# An antibody Fv against an RsbRD N-terminal domain protein

The starting design was an antibody Fv set across a loop and the neighbouring helices of its target, an RsbT co-antagonist protein RsbRD N-terminal domain-containing protein from Chlorobiaceae. All structures and binding effects described here were computed, not measured.

Target sequence: MSKTWERVIQENRKDILQRWHERGLGLFAEKMSAGTPVGEALADGMGMILDGFGDGGETCREGVNRLARILAVHPFRPSRSMSLFRELQTILFESASPGADRELCRERIEQITFDAFDSFMEHRELIYKLKVEESRSQMHMLLRRAGT

Starting design: VH: EVQLQESGPSLVKPSQTLSLTCSVTGDSLTRKHPSWIRKFPGNKLEYMGYINYSGSANYHPSLKSRISITRDTSKNQHYLQLSSVTTEDTATYYCANNNGTYWGEGTLVTVSA VL: DIVLTQSPATLSVTPGDSVSLSCRASQSVKYDLHWYQQKSHESPRLLIKYASELHSGIPSRFSGSGSGTDFTLSINSVETEDFGMYFCQQMYTPNVTFGGGTKLEIK

Binder residues carry the prefix VH or VL, and unprefixed residues belong to the target. Numbering runs sequentially along each chain, not by an antibody scheme.

VH Tyr50, VL Met91 and VL Val96 gathered around Pro98 in the target's loop. On one side, VL Asp32 and VL Tyr50 held Arg102, and on the other, VH Arg31 paired with Asp15. Each step made replacements in the parent sequence, meaning the best design so far, and only improvements were carried forward.

## Around Pro98

Step 1 combined VH Tyr50Phe with VL Val96Arg. The tyrosine had rested against Ser97 and Pro98, and the valine against Pro98. The variant was predicted to associate far less readily than the parent sequence, and no reliable pose emerged. Burying a charge beside proline may have been costly, although the lost hydroxyl could also have mattered.

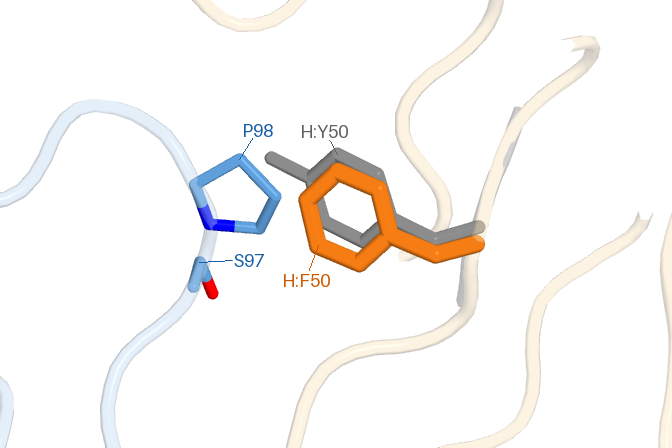
VH Tyr50Phe is overlaid on the parent pose, with the old side chain in gray, the new one in orange, and target Ser97 and Pro98 in blue. Only one of the repeated predictions is pictured each time, with dashes for its possible hydrogen bonds; the text counts only contacts that most of the models share.

Step 2 paired VH Tyr50Ile, at the same contact, with VL Thr93Ile, where threonine had grazed Pro98 and Gly99. Predicted affinity declined from that of the parent sequence, and the pose was uncertain. Aromatic rings stack well on proline, so isoleucine may have been a poor substitute, but neither replacement was tested alone.

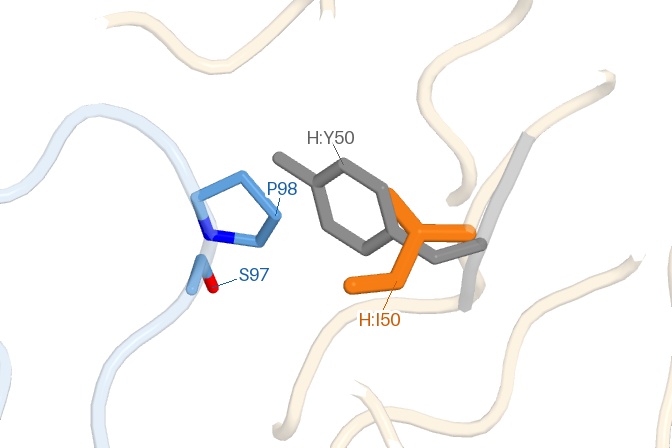
VH Tyr50Ile is overlaid on the parent pose beside target Ser97 and Pro98.

## The helices flanking the loop

Step 3 made VL Lys30Ser, removing a salt bridge to Asp101. Once it was introduced, the modelled interaction strengthened, and the variant became the parent sequence. The serine only brushed Glu103, and VL Tyr31 lost its packing there, so the contacts did not explain the gain.

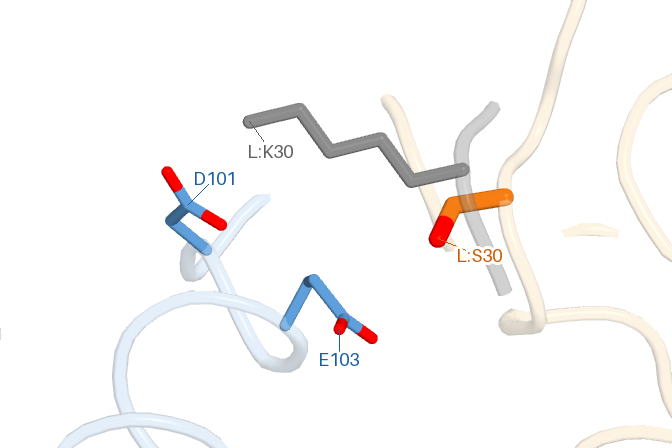
VL Lys30Ser is shown with target Asp101 and Glu103.

Step 4 joined VH Ser28Lys to VL Tyr50His. The serine had hydrogen-bonded to Asp15, while the tyrosine had lain against Phe93 and Arg102 and hydrogen-bonded to the latter. Judged against the parent sequence, the pair diminished predicted binding. There was no dependable pose, but the smaller histidine may have been unable to span both of the tyrosine's partners.

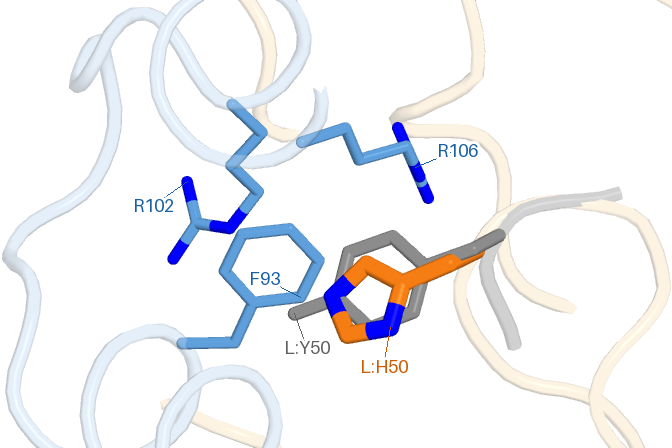
VL Tyr50His is shown with target Phe93, Arg102 and Arg106.

Step 5 combined VH Tyr53Ala with VL Tyr50Lys. The VH tyrosine had covered Thr4, Arg7, Val8 and Glu11 and made a backbone hydrogen bond to Ser97; the VL tyrosine had held Phe93 and Arg102. The variant was expected to bind far more weakly than the parent sequence and could not be placed reliably. Two rings disappeared together, so this step alone could not assign the loss.

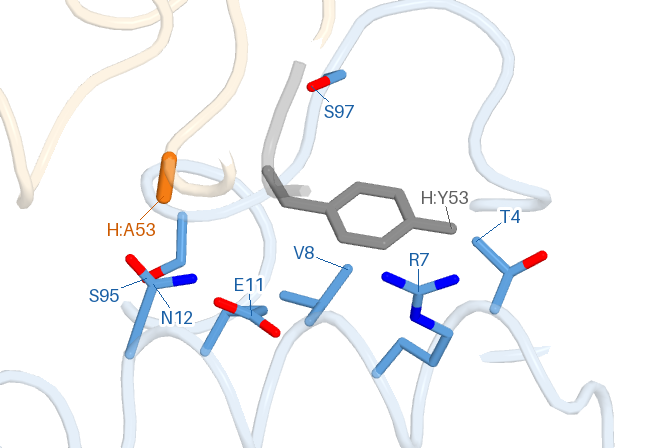
VH Tyr53Ala is overlaid on the parent pose near target Thr4, Arg7, Val8 and Glu11.

## Asp15 and Arg19

Step 6 made VH Lys32Gln and VL Ser30Ala. The lysine had formed a salt bridge with Asp15, and the serine had lightly touched Glu103. The variant was predicted to associate less readily than the parent sequence. Its pose was unresolved, and the missing charge pair was one plausible cause.

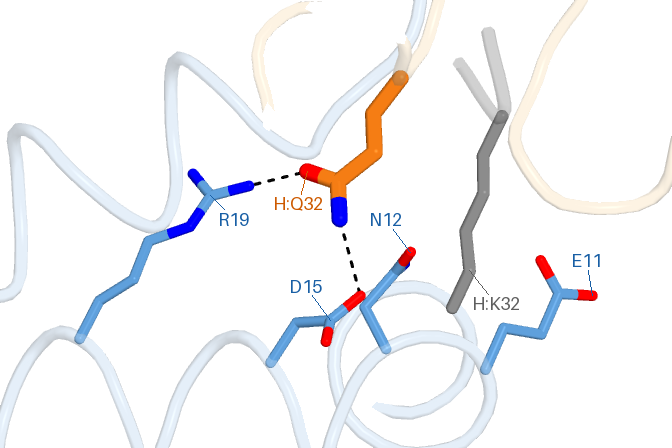
VH Lys32Gln is shown with target Glu11, Asn12, Asp15 and Arg19.

Step 7, VH Asp27Ala, removed a carboxylate that had paired with Arg19. Computed affinity fell steeply from that of the parent sequence, and no trustworthy pose remained. Because this replacement stood alone, it suggested that the aspartate helped anchor this edge, through its salt bridge or by shaping CDR-H1.

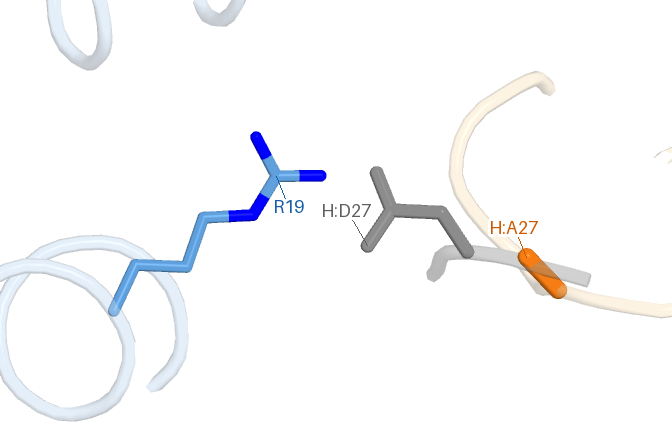
VH Asp27Ala is overlaid on the parent pose beside target Arg19.

## The rim at Gly99, Glu103 and Glu11

Step 8 made VL Thr93Arg, where threonine had skimmed Pro98 and Gly99. With it in place, the modelled interaction weakened. The arginine was just as marginal a contact. Elsewhere, VH Leu29 left Arg19, and VH Tyr53 traded Val8 and its Ser97 bond for Asn12, hinting at an unhelpful shift in the pose.

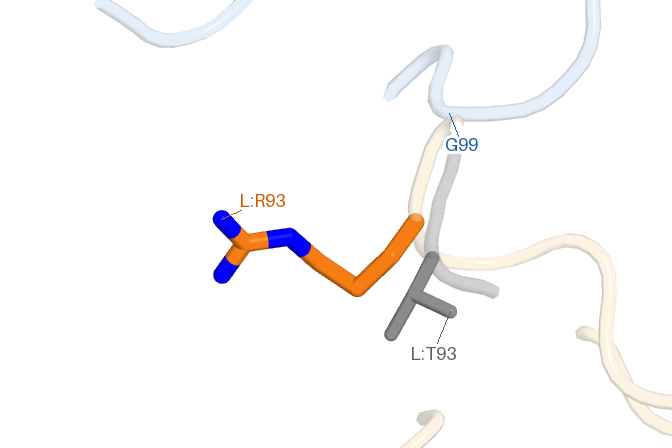
VL Thr93Arg is shown with target Gly99.

Step 9, VL Tyr31Arg, replaced a ring that had scarcely reached Glu103 and Arg106. Judged against the parent sequence, it improved predicted binding and was kept. The arginine formed a salt bridge with Glu103 and lay against Arg106. That bridge apparently outweighed both the nearby like charge and the loss of a bridge between VL Glu53 and Arg106.

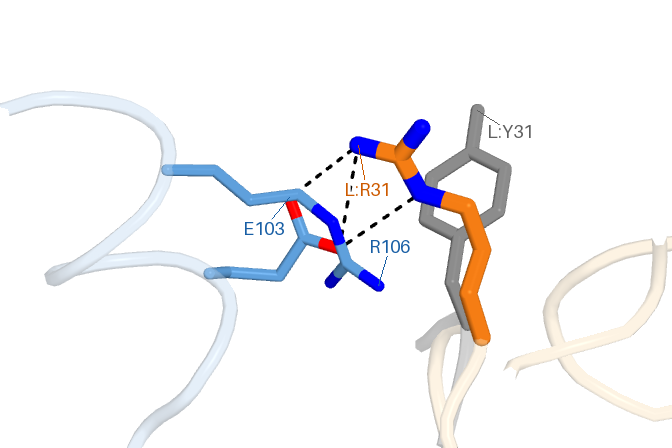
VL Tyr31Arg is shown with target Glu103 and Arg106.

Step 10 tried VH Tyr53Ala alone. By then the tyrosine lay against Glu11 and Asn12 and hydrogen-bonded to the Glu11 backbone. The variant was expected to bind more tightly than the parent sequence and replaced it. The alanine's backbone bonded to Ser97, and VH Leu29 reached Asp15, perhaps because less bulk let VH settle closer. In hindsight, this pointed to VL Tyr50Lys as the likelier liability in step 5.

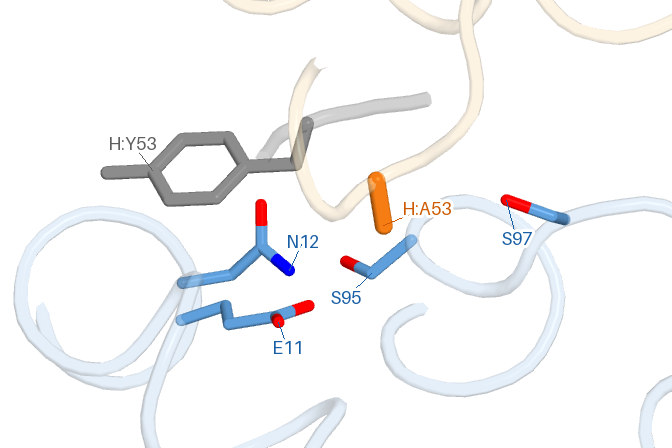
VH Tyr53Ala is shown with target Glu11, Asn12, Ser95 and Ser97.

## Arg102 and the loop before it

Step 11, VL Tyr50Arg, changed the ring that held Phe93 and Arg102. The variant was predicted to associate far less readily than the parent sequence. The arginine still touched both residues, but it lost the hydrogen bond and put positive charge beside Arg102. VL Ser30 and VL Arg31 also lost their bonds to Glu103. Since histidine and lysine had appeared in losing variants too, the site seemed to prefer a large, neutral aromatic.

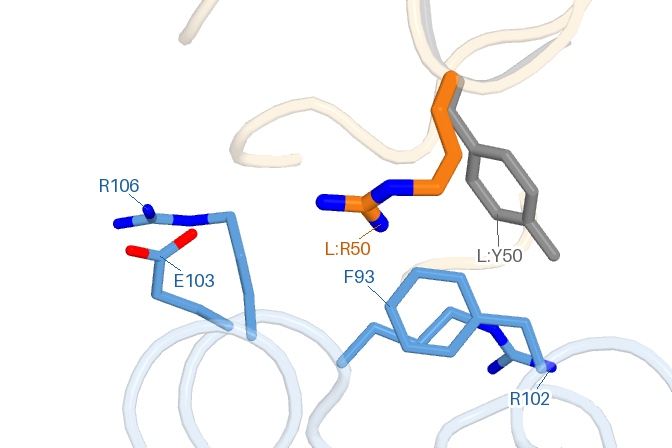
VL Tyr50Arg is shown with target Phe93, Arg102, Glu103 and Arg106.

Step 12 combined VL Ser30Ala with VL Pro94Leu. The serine had hydrogen-bonded to Glu103, and the proline had sat against Gly99. Predicted affinity dropped far below that of the parent sequence, with no credible pose. The lost hydroxyl, a less rigid CDR-L3, or both could have been responsible.

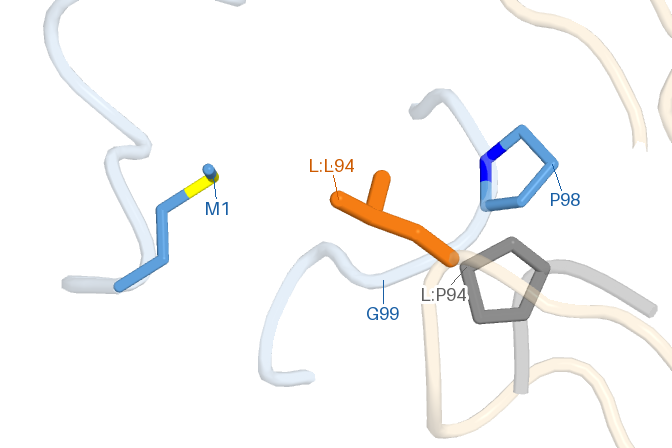
VL Pro94Leu is shown with target Met1, Pro98 and Gly99.

Step 13 made VH Ser28Arg and VH His33Lys. The serine had grazed Asp15, while the histidine had lined Ser95 through Ser97 and hydrogen-bonded to both serines. Once the pair was introduced, the computed interaction weakened. The arginine gained a salt bridge to Asp15, and the lysine kept the bond to the Ser95 backbone but lost those to Ser97, which bonded to VH Asn52 instead. The histidine's fit may have been worth more than the new bridge.

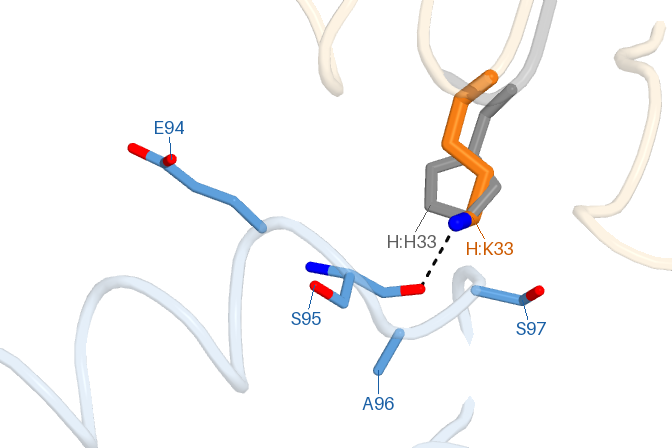
VH His33Lys is shown with target Glu94, Ser95, Ala96 and Ser97.

Step 14 paired VH Ala57Thr with VL Met91Asp. The alanine had made no lasting contact; the methionine had touched Pro98 and shared a backbone hydrogen bond with Gly99. Judged against the parent sequence, the pair improved predicted binding, and both were kept. The aspartate preserved those contacts and added a salt bridge and a backbone hydrogen bond to Arg102, while VH Arg31 took over Asp15 from VH Lys32. The threonine still had no steady partner, making the aspartate the likelier contributor, although it was never isolated.

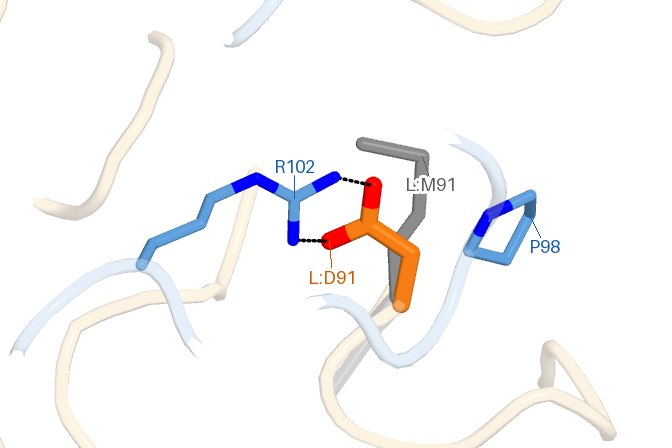
VL Met91Asp is shown with target Pro98 and Arg102.

Step 15 made VH Asn98Ile, where asparagine had only skirted Ala96, Ser97 and Pro98. The variant was expected to bind about as tightly as the parent sequence and was not kept. Isoleucine pressed against Ser97 and Pro98, but VH His33 lost its bond to the Ser95 backbone, so the effects may have cancelled.

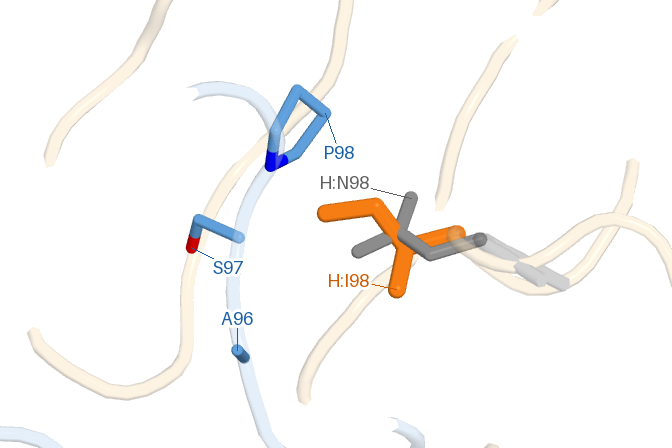
VH Asn98Ile is shown with target Ala96, Ser97 and Pro98.

Step 16, VL Val96Tyr, enlarged a side chain that had rested on Pro98. The variant was predicted to associate far less readily than the parent sequence and had no convincing pose. Together with the arginine in step 1, this suggested there was little room for bulk.

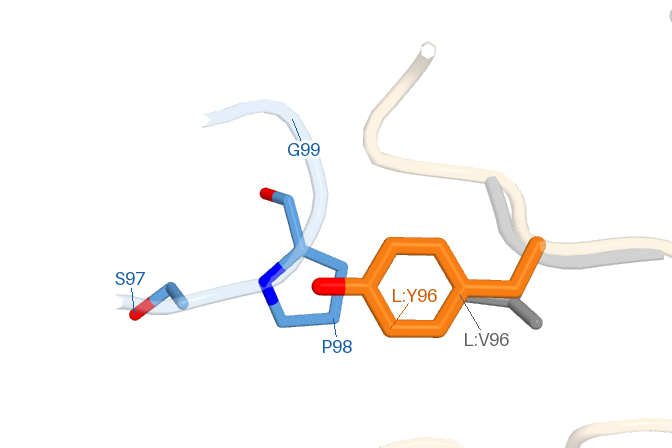
VL Val96Tyr is overlaid on the parent pose beside target Ser97, Pro98 and Gly99.

## The whole interface

The best design came from step 14 and carried VH Tyr53Ala, VH Ala57Thr, VL Lys30Ser, VL Tyr31Arg and VL Met91Asp. It was predicted to bind far better than the starting design, with a confidently modelled interface.

Final design: VH: EVQLQESGPSLVKPSQTLSLTCSVTGDSLTRKHPSWIRKFPGNKLEYMGYINASGSTNYHPSLKSRISITRDTSKNQHYLQLSSVTTEDTATYYCANNNGTYWGEGTLVTVSA VL: DIVLTQSPATLSVTPGDSVSLSCRASQSVSRDLHWYQQKSHESPRLLIKYASELHSGIPSRFSGSGSGTDFTLSINSVETEDFGMYFCQQDYTPNVTFGGGTKLEIK

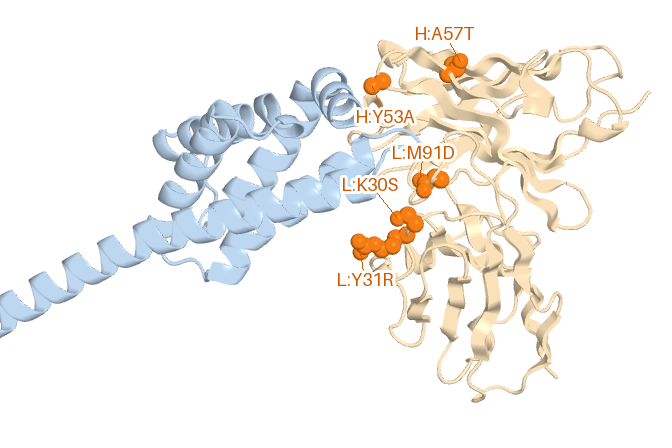
The final complex is shown with the target in pale blue, the binder in pale orange, and side chains that differ from the start as orange spheres.

The predictions favored a snug enclosure for the target's loop, with aromatic VH Tyr50 and compact VL Val96 on Pro98, VL Pro94 on Gly99, and VH His33 bonding to the Ser95 backbone. They favored surrounding Arg102 with the carboxylates of VL Asp32 and VL Asp91 and the neutral ring of VL Tyr50, and meeting Glu103 with small, polar VL Ser30 and positive VL Arg31. On the other flank, they favored alanine over tyrosine at VH position 53 and keeping VH Asp27, with a basic residue near Asp15. They disfavored bulk at VL position 96, positive charge at VL positions 50 and 93, and variants that gave up the tyrosine at position 50 of either chain.